# Fitting a helical minibinder to a cyclic nucleotide-binding domain

The site on this cyclic nucleotide-binding domain-containing protein from Bacteroidota is a leucine-rich helical surface bordered by polar side chains and exposed backbone. A binder must cover the hydrocarbon while compensating any polar groups it removes from water.

Target sequence: MKNTIEKINSFGLDESLVPLLSSLLIKAEYPKGHVLIREGRNERSLYFLETGIARAFSNKEEKEVTFWFGKEGDVLLSLKSYFANEPGYESIELLEKAVVYQLSHQLLARLYDTNVQLANWGRKFAEYELILAEERHISRHFKTASERYDDFMIRFPGLINRVKLSHVASYLGISQVSLSRIRGERR

Starting minibinder, 66 residues: MSDEVRQAIREAIEGYYDSGGQGKDVFERIVEIMKDFDPDEKRAFTEAARELFDEVGAEHRRRKAQ

Co-folded model of the target and the binder:
């Protein structure tokens, strides 16, 4: 649970509360290709990714679009489902055999009422997710595919060798031929 | 989930409401009840605890309105 605890701590939870929050987590192991969260479903849990990798994607008009990748230490959730209790926009699949720690929003929200430090942790987490979502939006609108490729290589060292190139191309909004050209220019 | 575990959860939540929200240890008590649960027991416990929060909260609000 090292990566999961480190992520929990990154939002400033009091040391005495970390074991308590950790006790609410539900460990699960899934094979490569497992879909944790399905587009159009209401999923009120988040998942700490302890080992493995994931991607978020959607199928629209028979075209698959990859929205983001997750690596060890990241949180996997459908923002719409988790925060607003509504059907979500994307599916999240595991791209390797993975260990996750599930946290249910429904019980956690009740516990927020009983503990202000836990509620503040929840607020800081939500603020982090908001900024992350905005950064993804800005990148898509204002950066070139080449710039986004460079950012991907910096943020996700080694991930290019762990995922299908078609998923990377989809994430960048380009063809695989264009991806090969961009990669070739950097050799 | 046993009737005994369900009653223990209910009593922890009732103590929170009866203290007027001063029962700062309800989180600790719920964790103490579940600390040795396996994943399936945790899933069942989580749903039961949420339901009991809703039930006890509604009962408490009704008593205050009388």

Structures and outcomes alike are computed rather than measured, with each mutation's effect inferred from the predicted interface.

At the start, binder helix 2 lies against target L17, L20 and L24, helix 3 runs past target I26, L107 and R110, and helix 1 reaches target D113 and T114. Each mutant is compared with the parent, the best design so far.

## Mutant 1: K24R+E28A

Here the binder carries K24R+E28A and is predicted to underperform the parent. In the parent's helix 2, K24 only grazes target T114, and E28 grazes target L20. The mutant cannot be placed reliably, and such marginal contacts do not explain the loss.

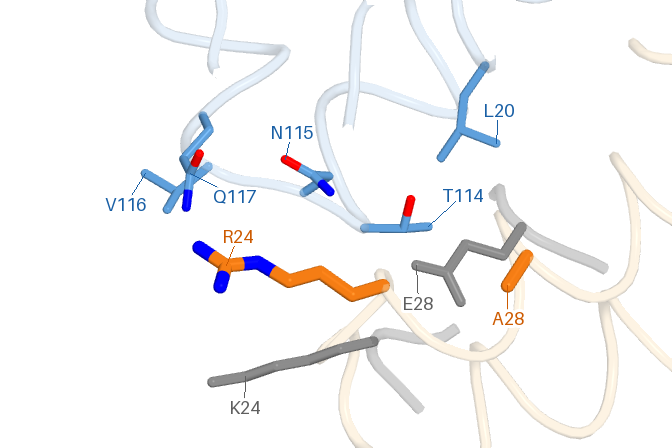
K24R+E28A overlaid on the parent's pose near target L20, T114 and N115, with old side chains gray, new ones orange and target residues blue. The close-ups each come from a single predicted structure, whose polar contacts are dashed; the text goes by what most predictions agree on, which may be fewer bonds.

## Mutant 2: Y16L+R43S

Relative to the parent, Y16L+R43S is expected to bind worse. Binder Y16 hydrogen-bonds to the backbone of target D113 and rests on T114, while binder R43 lies against target I26. Leucine lacks the hydroxyl and serine has little reach, so either could be responsible. No dependable pose emerges.

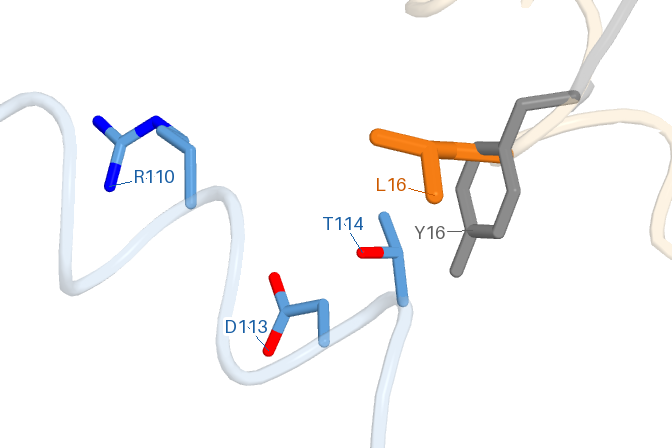
Y16L overlaid on the parent's pose beside target R110, D113 and T114.

## Mutant 3: K42L+R50Q

The binder bearing K42L+R50Q underperforms the parent in the prediction. In helix 3, K42 hydrogen-bonds to the backbone of target S23 and L25 and leans on I26, while binder R50 contacts target Q106. A leucine side chain cannot donate those bonds, a plausible cost, but the mutant's placement is uncertain and R50Q may contribute.

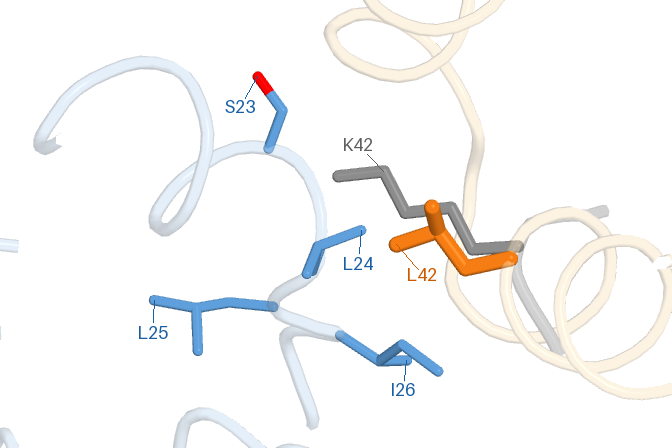
K42L overlaid on the parent's pose along target S23, L24, L25 and I26.

## Mutant 4: Y16I+Y17F

As a result of Y16I+Y17F, predicted affinity falls. Both positions lie in binder helix 1, where Y17 has no persistent target contact. Isoleucine cannot reproduce the bond from Y16 to target D113, which again suggests a role for that tyrosine, although the mutation is not isolated and the new pose is unreliable.

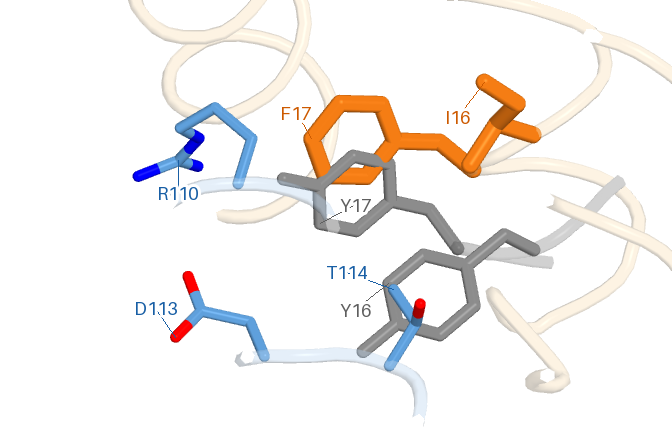
Y16I+Y17F near target R110, D113 and T114.

## Mutant 5: M34L+R50T

Here the binder carries M34L+R50T and is predicted to outperform the parent by a wide margin. In helix 2, M34 contacts target L24, whereas L34 covers both S23 and L24. In helix 3, T50 keeps the contact with target Q106, adds R110 and hydrogen-bonds to the backbone of L107. Elsewhere, binder I30 settles against target L20 and L111, and binder P39 against target I26.

Removing an arginine near target R110 may relieve charge repulsion, and leucine may seat helix 2 more snugly, but the credit cannot be divided. Both mutations are carried forward.

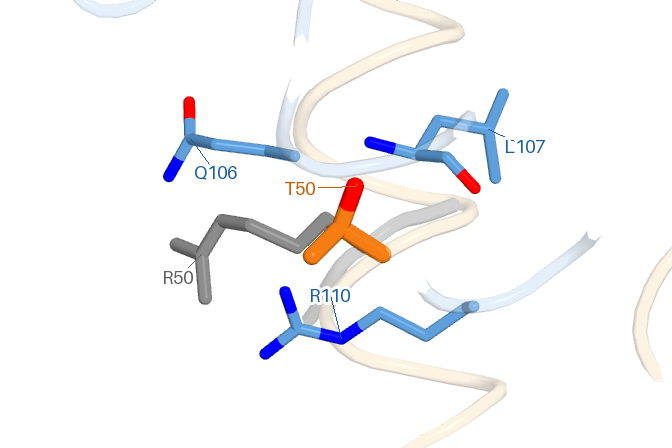
R50T among target Q106, L107 and R110.

## Mutant 6: R43K

Relative to the parent, R43K is expected to bind about equally well. Either side chain extends from helix 3 to lie against target I26, suggesting that a long aliphatic stem serves with either cationic tip. The parent keeps R43.

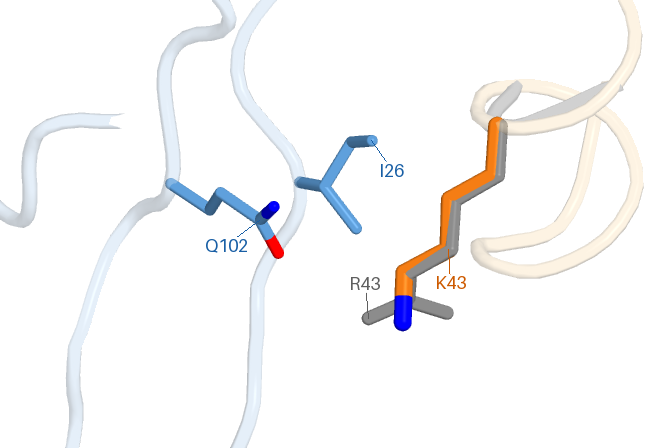
R43K beside target I26 and Q102.

## Mutant 7: T50V

The binder bearing T50V is modelled to underperform the parent. Valine replaces threonine's hydroxyl with a methyl group, touching target Q106, L107 and R110 but forfeiting the bond to the L107 backbone, which may explain the loss. Binder F27 and I30 also leave target L111, and binder Y16 shifts its hydrogen bond from target D113 to T114. The parent is unchanged.

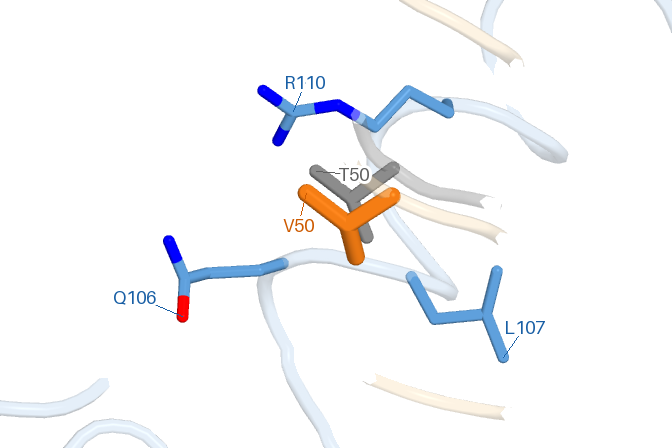
T50V among target Q106, L107 and R110.

## Mutant 8: V26M

As a result of V26M, predicted affinity rises. In this parent, V26 of helix 2 has no lasting target contact, whereas the longer methionine reaches target T114. That packing apparently outweighs the loss of binder Y16's bond to target D113 and of the contacts from binder F27 and I30 to target L111. V26M joins the parent.

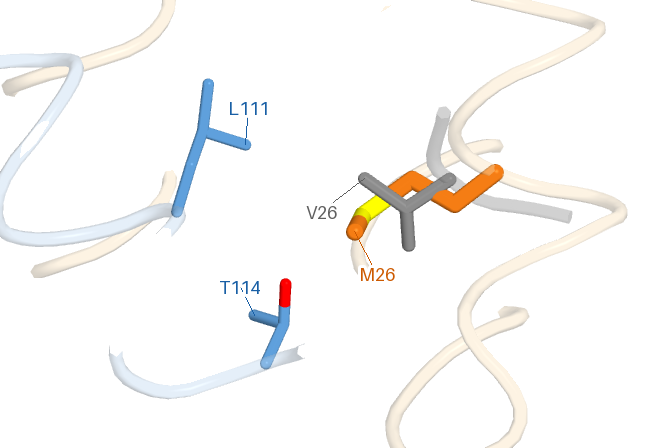
V26M near target L111 and T114.

## Mutant 9: V31A+R43K

Here the binder carries V31A+R43K and is predicted to underperform the parent. V31 in helix 2 covers target P19 and L20, but alanine only brushes target P19 and S23. Binder K43 still meets target I26, and R43K alone is neutral in an earlier parent, so lost hydrophobic packing at position 31 is the likelier cause. Neither mutation is kept.

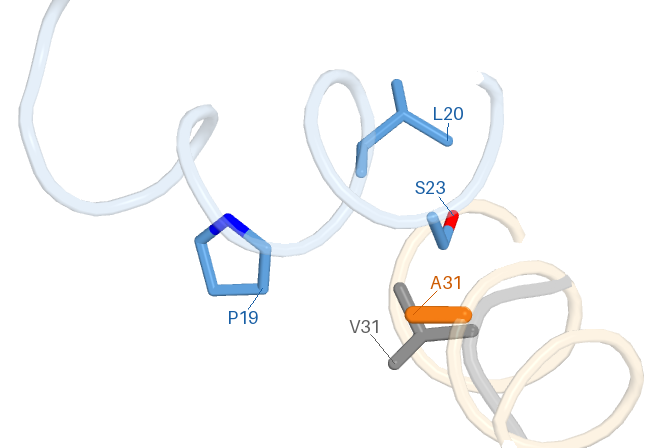
V31A opposite target P19, L20 and S23.

## Mutant 10: P39L+F53Q

Relative to the parent, P39L+F53Q is expected to bind far worse. In helix 3, F53 spreads across target L107, R110, L111 and T114, while P39 skims target I26 and K27. Polar glutamine should suit the leucines poorly, though replacing proline could also alter the helix. With no trustworthy pose, the causes remain unresolved, and the parent stands.

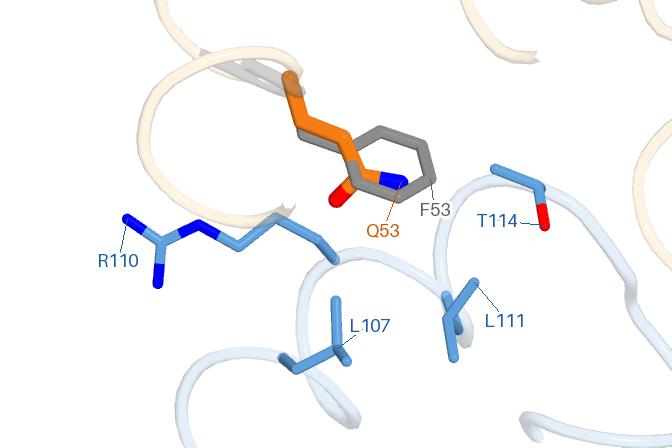
F53Q overlaid on the parent's pose against target L107, R110, L111 and T114.

## Mutant 11: T50V+F53L

The binder bearing T50V+F53L performs like the parent in the prediction. Of phenylalanine's partners, L53 retains only target R110, and binder F45 and A49 lose target L107. V50, however, gains packing against L107, perhaps compensating. The aromatic ring appears dispensable in this combination, but the pair is not adopted.

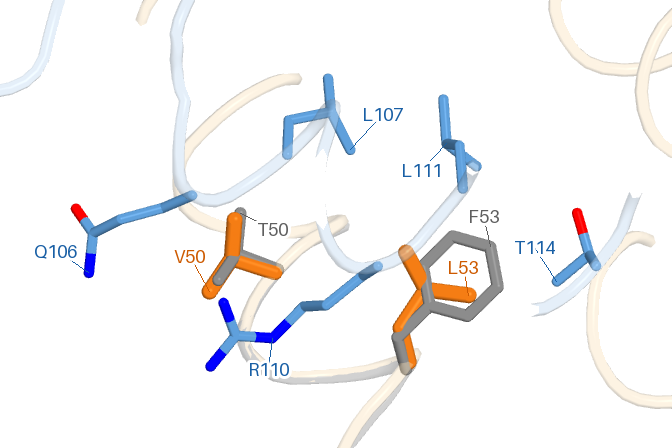
T50V+F53L beside target Q106, L107, R110, L111 and T114.

## Mutant 12: T50V

As a result of T50V alone, predicted affinity is neither gained nor lost. Valine adds target L107 to its contacts with Q106 and R110, while binder F45 and A49 leave L107 and binder F53 leaves target T114. Unlike the parent of mutant 7, this parent already lacks the T50 hydrogen bond, which may be why removing the hydroxyl now costs little. The parent is retained.

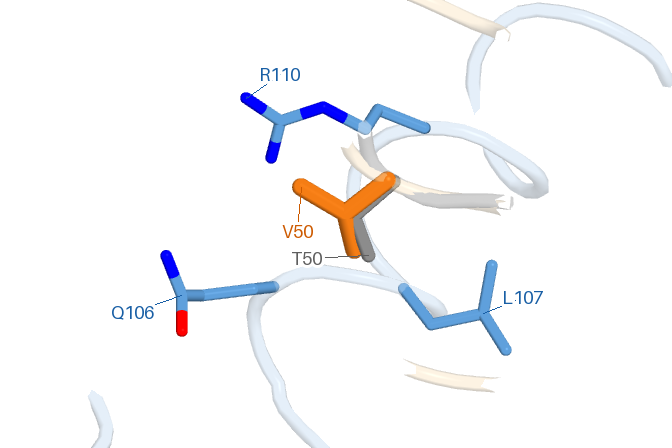
T50V against target Q106, L107 and R110.

## Mutant 13: I30L

Here the binder carries I30L and is predicted to match the parent. I30 in helix 2 rests on target L20, whereas leucine only grazes L20 and L111. Binder F45 meanwhile gains target L24, so the packing changes may cancel. I30 stays.

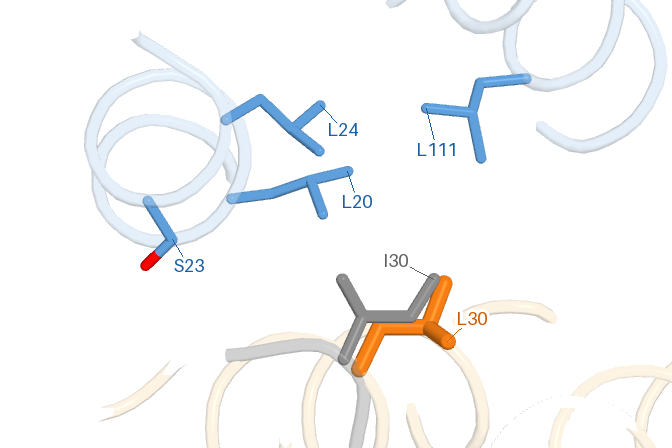
I30L near target L20, S23, L24 and L111.

## Mutant 14: E28R

Relative to the parent, E28R is expected to bind about the same. Neither side chain at this helix 2 position engages the target consistently, which probably explains why reversing the charge is tolerated. E28 stays.

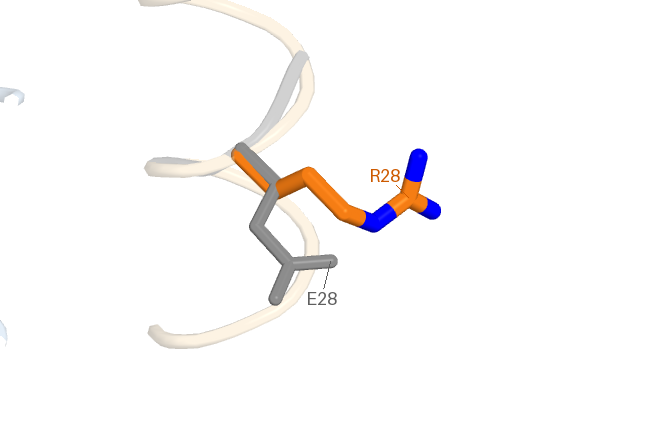
E28R, with no target residue close enough to be drawn.

## Mutant 15: G23S+T50V

The binder bearing G23S+T50V is modelled to outperform the parent. Binder G23 in helix 2 has no stable target contact, but serine there touches target T114 and hydrogen-bonds to N115. V50 adds target L107, with the same losses elsewhere as in mutant 12. Because T50V alone is neutral in this parent, the gain probably comes from serine, although it may depend on valine being present. Both mutations are kept.

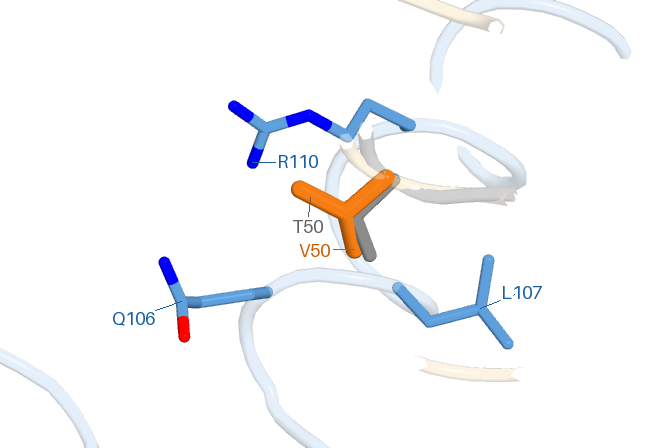
T50V beside target Q106, L107 and R110.

## What the target asks of a binder

The best design is mutant 15, which carries G23S+V26M+M34L+R50V relative to the start. It is predicted to bind far better than the starting design, and its interface is modelled with confidence.

Final sequence: MSDEVRQAIREAIEGYYDSGGQSKDMFERIVEILKDFDPDEKRAFTEAAVELFDEVGAEHRRRKAQ

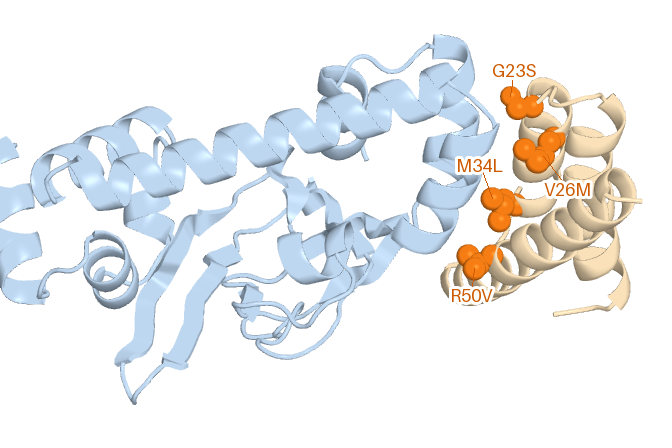
The final complex, with the target pale blue, the binder pale orange and side chains that differ from the start as orange spheres.

The predictions favor a hydrophobic center. Binder F27, I30, V31 and L34 cover the target helix from L17 to L24, while binder T46, V50 and F53 cover the region around target L107. Position 50 suits a compact, uncharged side chain, with threonine preferred where its hydroxyl reaches the target backbone. Position 53 accepts phenylalanine or, alongside V50, leucine.

At the rim, they favor reach and polar partners. Binder Y16 and M26 meet target T114, and binder S23 bonds to target N115. Binder K42 bonds to the backbone of target S23 and L25, arginine or lysine at position 43 lies on target I26, and binder D54, never varied here, forms a salt bridge with target R110.

They argue against shrinking binder V31. Less certainly, since these mutations appear only in pairs, they also disfavor aliphatic replacements for Y16 or K42 and a polar side chain at position 53.